The target is the regulatory protein PadR, a PadR family transcriptional regulator from Actinomycetes.

Target sequence: MIAAEGSGGGDRQAQLLRGVLDMCLLALLDHEPAHGYELVRRLDAAGLAGVGYGTVYPLLTRLRRLGLVTDAVQESPSGPPRKVYALSTEGSRRLAAWKQQWRTFADTVDAAITDAPTTGR

Starting minibinder: MRREEILERLARSFERRARRHGGHRGEDLRDAAWFAREALELAEELERASEEERERLEKRIVDDAMIAYNVAGGSYNMDRNEERARELLRR

Here is the predicted structure of the unmutated complex.
Amino acid sequence: MIAAEGSGGGDRQAQLLRGVLDMCLLALLDHEPAHGYELVRRLDAAGLAGVGYGTVYPLLTRLRRLGLVTDAVQESPSGPPRKVYALSTEGSRRLAAWKQQWRTFADTVDAAITDAPTTGR
Amino acid sequence: MRREEILERLARSFERRARRHGGHRGEDLRDAAWFAREALELAEELERASEEERERLEKRIVDDAMIAYNVAGGSYNMDRNEERARELLRR
């Protein structure tokens, strides 16, 4: 009676990544401005695979709407215009704050999952 | 309803809404309309596609439709929008 197969490891990993993907995209742009397809490749190279352009582009659009990234259209002679994304000043500030929040959250989760459930106090 | 009619209606709806909004919302709606129209063009191309081209076109249609749905801000659930986009291939 093991329900492990019902939880699906791939689904759980995708759910966890969704919670940090915004931070990861900002961090990649902090290093260097990029087109969205480049960000997909960089995520994969960083071990955060499984995220397609259909997911990354809307997230970049949201980050732009929040003022955290900027974009400029680069003309493409053989296809649709491409956007080059870069981190804004507010984006840099938000990235620093999100990295600190992540550290605190990760420490809290680690503590919660290693604490004994009995009344050790 | 056929996938082309669905996509054309989406594109027109996004275009109308884009004219009523300024700023980021208007820009987002114009982007959503762009991707809906690209998906429409790809869907029309799919009707003429060889077996070798079919899988590639289907993937592009799904990607573009996902972008259009998600960018327009009409859903809080990207999984649901992926399902909506894949449903287009069954029409």
């Amino acid at each position: 009676m093991i329900a492990a197969e019902g939880s699906g490891g791939g689904d759980r990993q995708a759910q966890l990544l969704r919670g940090v993907l915004d931070m990861c995209l900002l961090a990649l742009l902090d290093h260097e401005p990029a087109h969205g397809y480049e960000l997909v490749r960089r995520l994969d190279a960083a071990g955060l695979a499984g995220v397609g352009y259909g997911t990354v582009y809307p997230l970049l659009t949201r980050l732009r709407r929040l003022g955290l990234v900027t974009d400029a259209v680069q003309e493409s002679p053989s296809g649709p215009p491409r956007k080059v994304y870069a981190l804004s000043t507010e984006g840099s500030r938000r990235l620093a704050a999100w990295k600190q929040q992540w550290r605190t959250f990760a420490d809290t989760v680690d503590a919660a999952i290693t604490d004994a459930p009995t009344t050790g106090r | 309803m056929r996938r082309e009619e669905i996509l054309e209606r989406l594109a027109r709806s996004f275009e109308r809404r884009a004219r009523r909004h300024g700023g980021h919302r208007g820009e987002d709606l114009r982007d959503a309309a762009w991707f809906a129209r690209e998906a429409l063009e790809l869907a029309e191309e799919l009707e003429r596609a060889s077996e070798e081209e079919r899988e590639r076109l289907e993937k592009r249609i799904v990607d573009d439709a996902m972008i259009a749905y998600n960018v327009a801000g009409g859903s809080y659930n990207m999984d649901r929008n992926e399902e909506r986009a894949r449903e287009l291939l069954r029409r």

All structures and binding outcomes here come from computation, and none has been measured.

## Variant 1

What does R60Q+M66F do to the starting design, our first template? Both positions are in binder helix 3, where Arg60 has no stable partner and Met66 rests against target Gly54.

The pair is predicted to impair binding. The variant cannot be placed reliably on the target, so its contacts are unknown. A rigid phenyl ring may fit against the glycine less easily than flexible methionine.

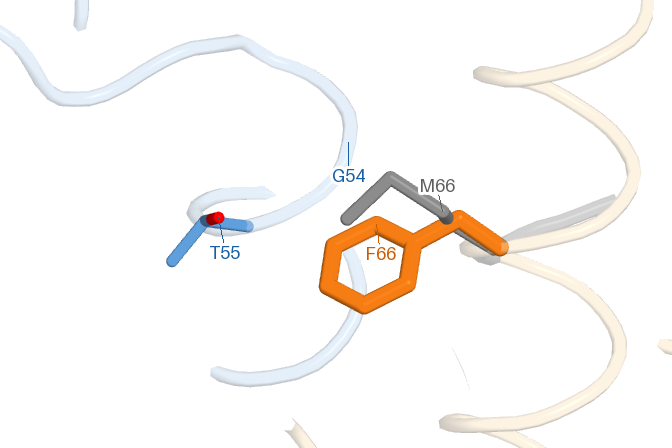
M66F is overlaid on the template's pose near target Gly54 and Thr55, with the old side chain gray, the new one orange and target residues blue. Throughout, dashed lines are the polar contacts of just the one model drawn; the description keeps to bonds found in a majority of the models.

## Variant 2

How does E38D+M66L+I67H+V71R fare? Glu38, in binder helix 2, grazes target Pro80. In helix 3, Met66 meets target Gly54, Ile67 lies against Tyr53, Gly54, Tyr57 and Pro58, and Val71 touches Pro58 and Thr61.

The predicted effect is negative, and no dependable binding position emerges. Histidine and arginine bring polarity to a largely nonpolar contact, which could explain the loss.

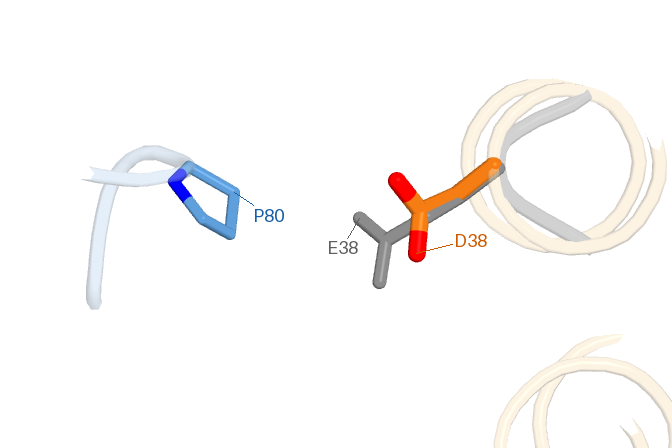
E38D is overlaid on the template's pose beside target Pro80.

## Variant 3

What follows from H24P+D31E+F35A+N70A? Along binder helix 2, His24 touches target Arg65, Asp31 forms a salt bridge with Lys83, and Phe35 leans on Tyr57. The binder's Asn70 contacts target Pro58.

These mutations are predicted to impair binding, leaving the complex uncertain. The alanines probably give up useful contact surface, and proline may disturb the helix.

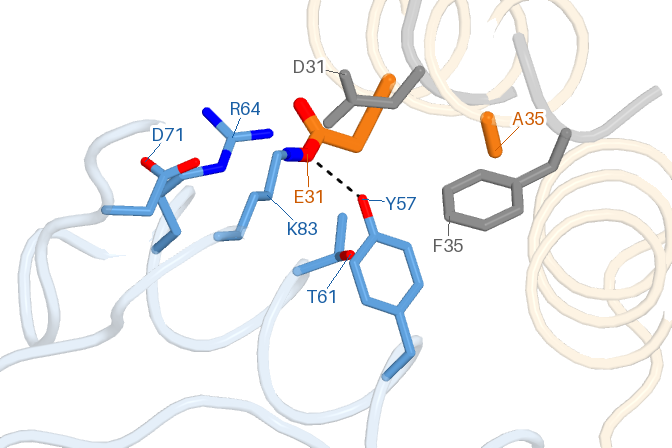
D31E and F35A appear with target Tyr57, Thr61, Arg64, Asp71 and Lys83.

## Variant 4

What about D63T+M66F? Both helix 3 residues face target Gly54, Asp63 only brushing it and Met66 sitting against it.

Again the predicted effect is negative, with no trustworthy model of the interface. M66F is shared with variant 1, which casts suspicion on the ring, although it has not been tested alone.

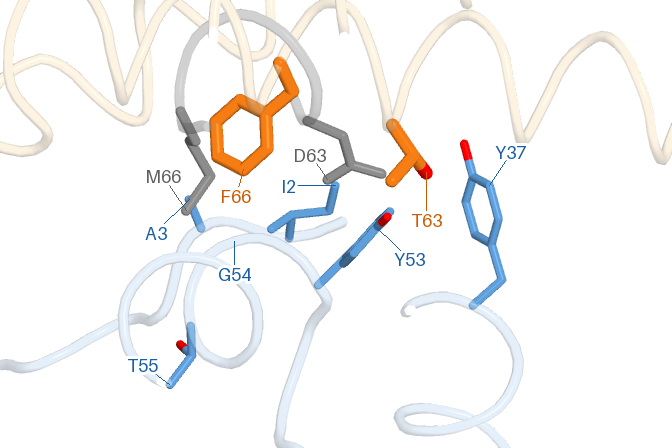
D63T and M66F are shown with target residues including Tyr37, Tyr53, Gly54 and Thr55.

## Variant 5

How does the template respond to E27W+D28N+E38N+M78L? Binder Glu27 pairs with target Arg64, and Asp28 pairs with Arg65 while touching Thr61. Binder Glu38 skims target Pro80, and the loop residue Met78 lies against Thr55 and Leu59.

The set is predicted to impair binding, and its placement is unresolved. Neither tryptophan nor asparagine can form a salt bridge, so losing the arginine pairings is a likely cause.

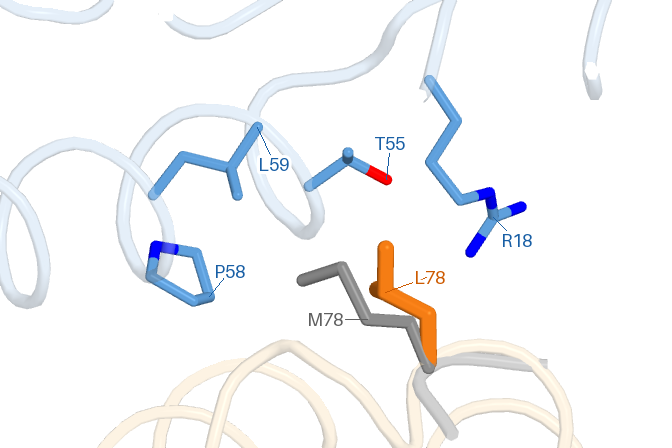
M78L is overlaid on the template's pose among target Arg18, Thr55, Pro58 and Leu59.

## Variant 6

What is the effect of R25I+E27N+I67T+D79F? Binder Arg25 has no lasting contact, while Glu27 and Asp79 form salt bridges with target Arg64 and Arg18, respectively. Binder Ile67 covers target Tyr53, Gly54, Tyr57 and Pro58.

The predicted effect is negative. With no reliable complex to inspect, we can only infer that removing the acids and making position 67 smaller and more polar costs both attraction and packing.

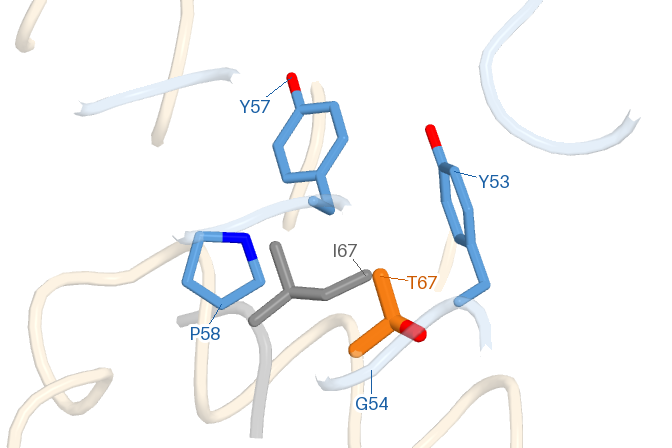
I67T is shown with target Tyr53, Gly54, Tyr57 and Pro58.

## Variant 7

Where does H24W+R25D+D31Y+N70W lead? Binder His24 contacts target Arg65, Arg25 has no regular partner, Asp31 pairs with target Lys83, and Asn70 touches target Pro58.

The combination is predicted to impair binding and yields no convincing arrangement. The large rings may crowd the interface, and tyrosine lacks the charge that attracted the lysine.

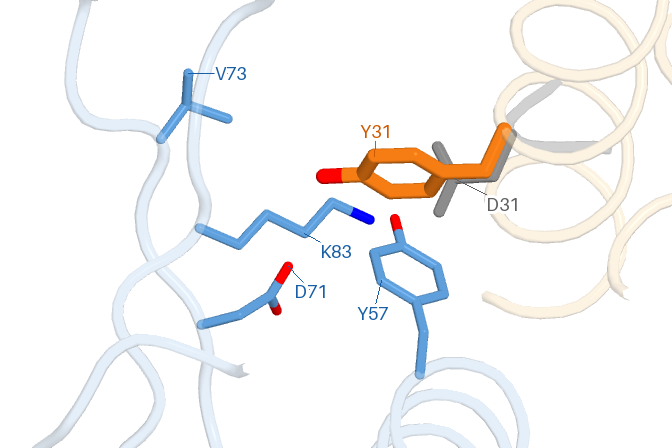
D31Y is overlaid on the template's pose near target Tyr57, Asp71, Val73 and Lys83.

## Variant 8

What happens with W34Y+L42F+R60Q+D63T? In binder helix 2, Trp34 rests on target Pro80 and Pro81, and Leu42 has no consistent contact. In helix 3, Arg60 also lacks one, and Asp63 brushes target Gly54.

This variant is predicted to improve binding greatly and becomes the template. The binder shifts, and its Tyr34 lies against target Val73, Arg82 and Lys83, hydrogen bonding to the Lys83 backbone. Binder Phe42 and Gln60 both meet target Tyr37, while Thr63 meets Tyr53.

Binder Asp31 now touches and hydrogen bonds to target Tyr57, though it also approaches the like-charged Asp71. Binder Asn70 and Val71 leave target Pro58.

Covering the target's tyrosines and securing its strand plausibly outweigh those costs, but no single mutation can take the credit. R60Q and D63T each appeared earlier alongside M66F in a losing variant, so their value may depend on the accompanying mutations.

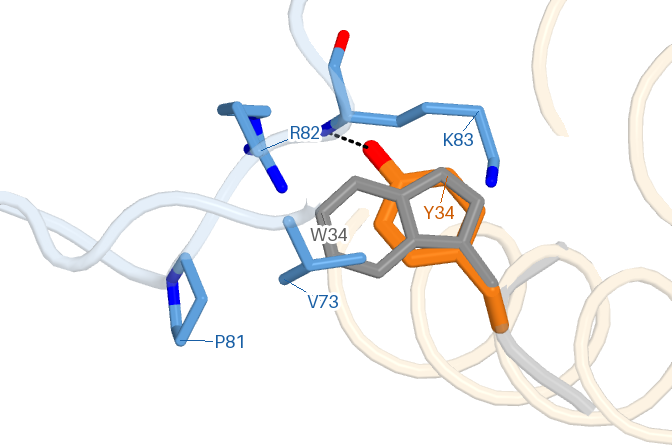
W34Y is shown in superimposed designs with target Val73, Pro81, Arg82 and Lys83.

## Variant 9

How does F35D+D64L affect this template? Binder Phe35 lies against target Tyr53 and Tyr57, and binder Asp64 touches and hydrogen bonds to target Tyr37.

The predicted effect is strongly negative, and the binder's position becomes uncertain. Each swap seems mismatched: aspartate puts a charge against aromatic rings, while leucine's side chain cannot hydrogen bond.

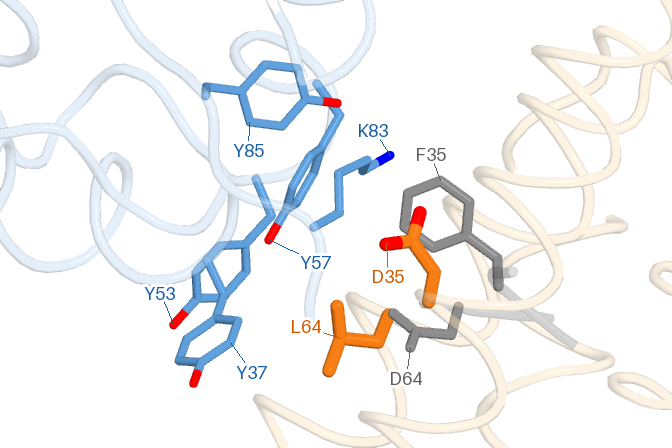
D64L and F35D appear with target Tyr37, Tyr53, Tyr57, Lys83 and Tyr85.

## Variant 10

What comes of Y34E+I67F? Binder Tyr34 contacts target Val73, Arg82 and Lys83 and bonds to the Lys83 backbone. Binder Ile67 sits against target Tyr53, Gly54 and Tyr57.

The pair is predicted to impair binding severely, with no dependable complex. Despite the basic residues nearby, glutamate may be a poor substitute for a ring's broad surface, and phenylalanine may be the wrong shape for position 67.

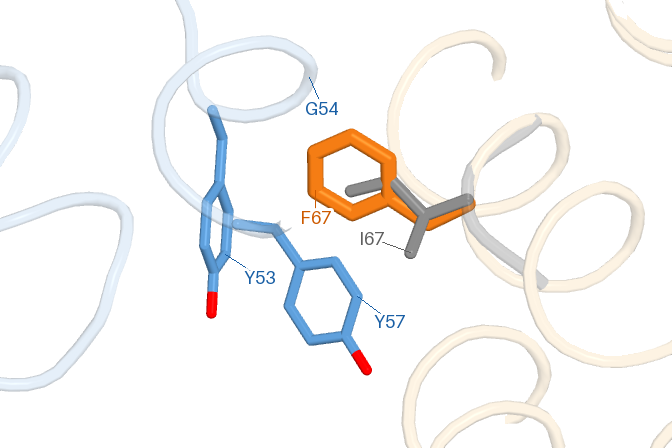
I67F is overlaid on the template's pose with target Tyr53, Gly54 and Tyr57.

## Variant 11

And Y34Q+E41R+F42Y+I67S? Binder Tyr34 holds the target strands at Val73, Arg82 and Lys83, while Glu41 touches Pro80 and pairs with Arg82. Binder Phe42 meets target Tyr37, and Ile67 covers Tyr53, Gly54 and Tyr57.

The predicted effect is heavily negative, and the new contacts cannot be established. Glutamine and serine likely sacrifice packing, while arginine at 41 could repel its predecessor's partner.

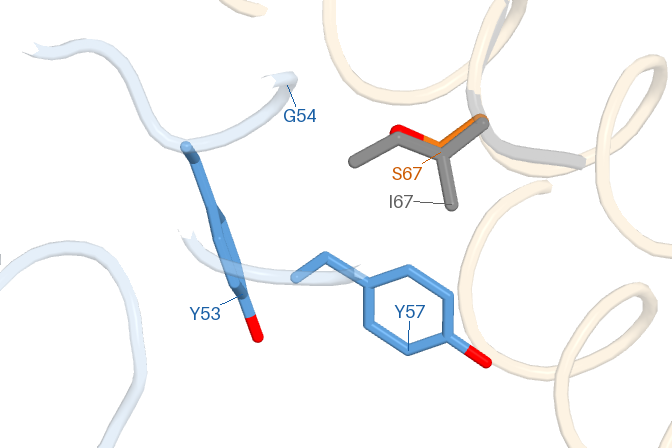
I67S is overlaid on the template's pose with target Tyr53, Gly54 and Tyr57.

## Variant 12

What does E45R+M78P bring? In the current template, neither binder Glu45, in helix 2, nor Met78, in the loop, keeps a stable contact with the target.

The pair is predicted to improve binding and is carried forward as the template. Binder Pro78 only grazes target Gly54 and Thr55, and Arg45 sits near the like-charged target Arg82, so their own contacts hardly explain the gain. However, the unchanged binder Tyr76 now lies against target Tyr57, Pro58 and Thr61. Proline restricts the backbone and may hold the loop in a shape that presents this ring, though neither mutation was tried alone.

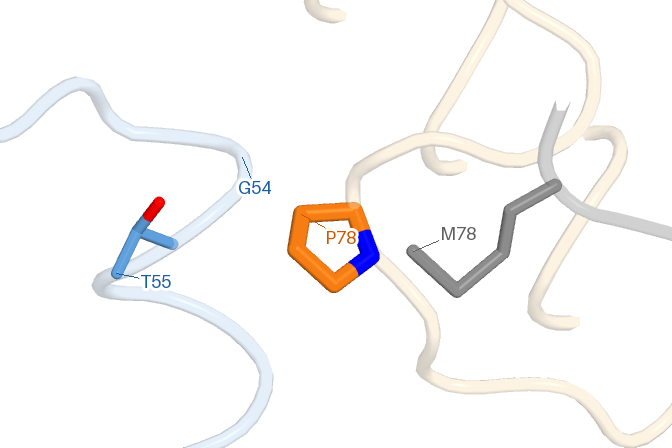
M78P is shown in superimposed designs with target Gly54 and Thr55.

## Variant 13

How does D28N+E38R+D64Y+Y76F compare? Binder Asp28 and Glu38 pair with target Arg65 and Arg82, respectively, and Asp64 hydrogen bonds to target Tyr37. Binder Tyr76 rests on target Tyr57, Pro58 and Thr61 and hydrogen bonds to Arg65.

These mutations are predicted to impair binding sharply, and no reliable placement is found. Removing acids and the Tyr76 hydroxyl probably strips away polar pairings, and Arg38 may repel target Arg82.

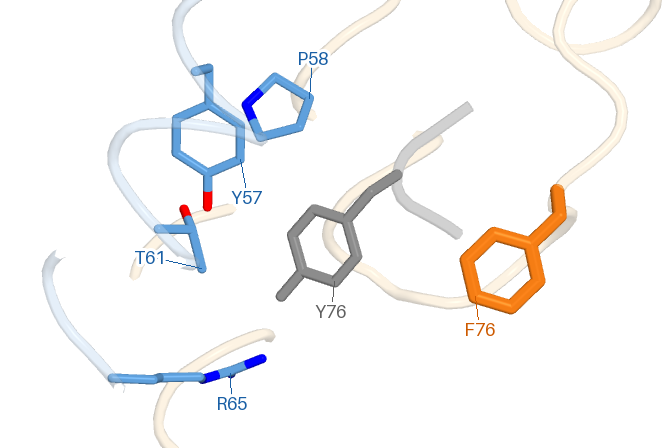
Y76F is overlaid on the template's pose with target Tyr57, Pro58, Thr61 and Arg65.

## Variant 14

What if the same positions become D28Y+E38Q+D64N+Y76S? In the template, these binder residues engage target Arg65, Arg82, Tyr37 and the helix surface around Pro58, respectively.

The predicted effect is again strongly negative, with the interface unresolved. No charge is reversed here, so repulsion is not needed for a loss. Giving up the salt bridges or the ring at 76 may be enough.

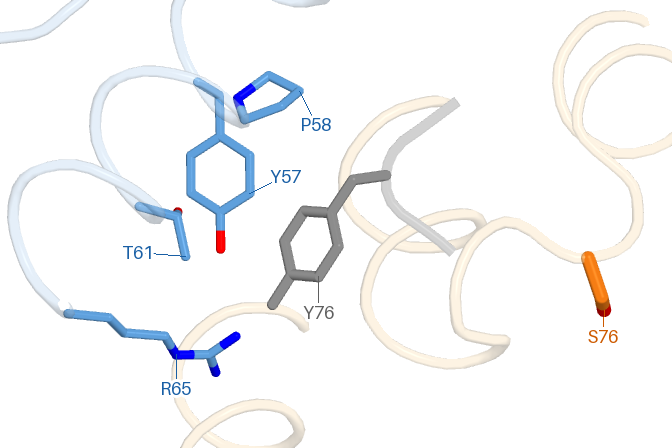
Y76S is overlaid on the template's pose with target Tyr57, Pro58, Thr61 and Arg65.

## Variant 15

What results from H24Y+Y34N+F35N+P78K? Binder His24 touches target Arg65, Tyr34 lies across Val73, Arg82 and Lys83, and Phe35 meets Tyr53 and Tyr57. Binder Pro78 skims target Gly54 and Thr55.

The set is predicted to impair binding greatly and gives no credible complex. Small, polar asparagines probably cannot replace the neighboring rings, and lysine may loosen the loop.

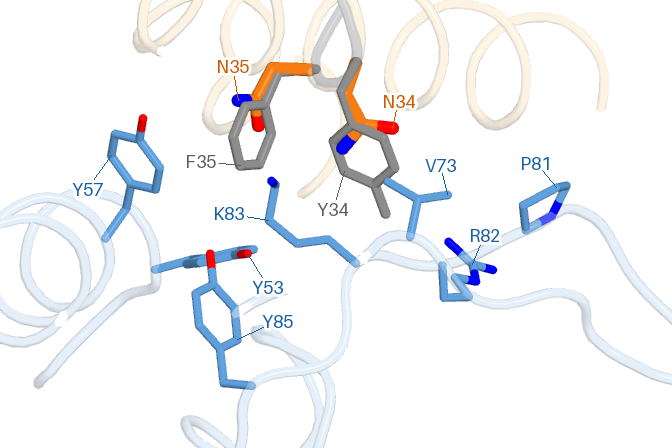
Y34N and F35N are overlaid on the template's pose with target residues including Tyr53, Tyr57, Val73, Arg82 and Lys83.

## Variant 16

What does E38A+Q60E do? Binder Glu38 forms a salt bridge with target Arg82, and binder Gln60 lies against target Tyr37.

The predicted effect is markedly negative, leaving the binding position in doubt. Alanine cannot keep the salt bridge. Glutamate has nearly the shape of glutamine, but its charge may be unwelcome against the tyrosine and near binder Asp64.

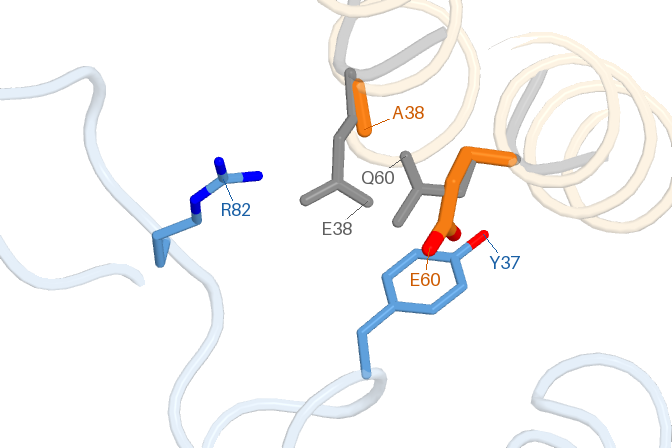
Q60E and E38A are overlaid on the template's pose with target Tyr37 and Arg82.

## Variant 17

How does E38L+I67V turn out? Binder Glu38 pairs with target Arg82, and binder Ile67 fits against target Tyr53, Gly54 and Tyr57.

The pair is predicted to impair binding severely, with no trustworthy arrangement. Valine is just one carbon smaller than isoleucine but may leave a gap. Loss of the Glu38 salt bridge, shared with variants 13, 14 and 16, is also a plausible cause.

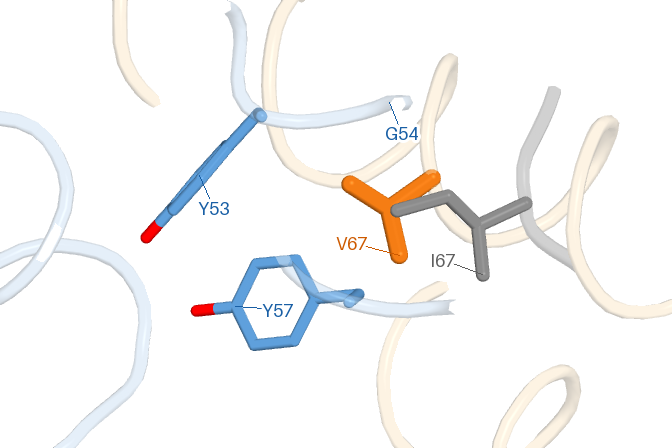
I67V is shown with target Tyr53, Gly54 and Tyr57.

## What the target wants

The best design is variant 12, carrying W34Y+L42F+E45R+R60Q+D63T+M78P. It is predicted to bind far better than the starting design, and its interface is modelled with confidence.

Final minibinder: MRREEILERLARSFERRARRHGGHRGEDLRDAAYFAREALEFAERLERASEEERERLEKQIVTDAMIAYNVAGGSYNPDRNEERARELLRR

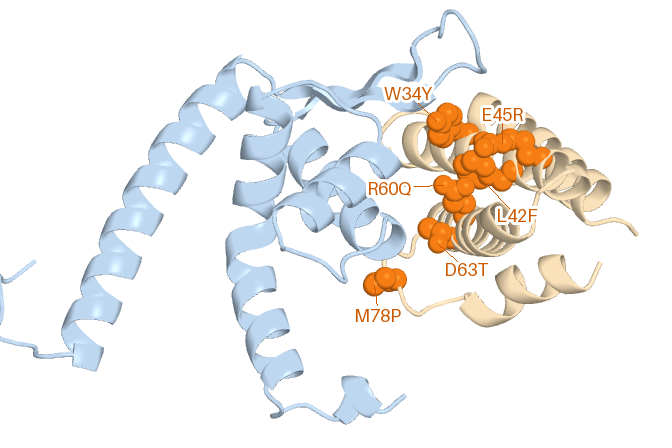
The whole final complex shows the target in pale blue and the binder in pale orange, with side chains that differ from the start as orange spheres.

The predictions favor covering the target's helical tyrosines with mostly uncharged side chains. Binder Phe35 and Ile67 lie against target Tyr53 and Tyr57, with Thr63 on the former and Val71 and Tyr76 on the latter. Binder Phe42 and Gln60 meet target Tyr37, with Asp64 supplying a hydrogen bond. Tyrosine suits binder positions 34 and 76, where it combines a broad ring with a hydrogen bond, to the target's Lys83 backbone and Arg65, respectively. Proline at 78 may support that loop contact.

The predictions also favor acids along binder helix 2, facing the target's basic residues: Glu27 for Arg64, Asp28 for Arg65, Asp31 for Arg64 and Lys83, and Glu38 and Glu41 for Arg82.

They disfavor variants that remove those acids, trade the rings at 34, 35 or 76 for smaller polar residues, replace Ile67 or put phenylalanine at 66. Because every variant combines mutations, these preferences are inferred from patterns, and no position's contribution has been isolated.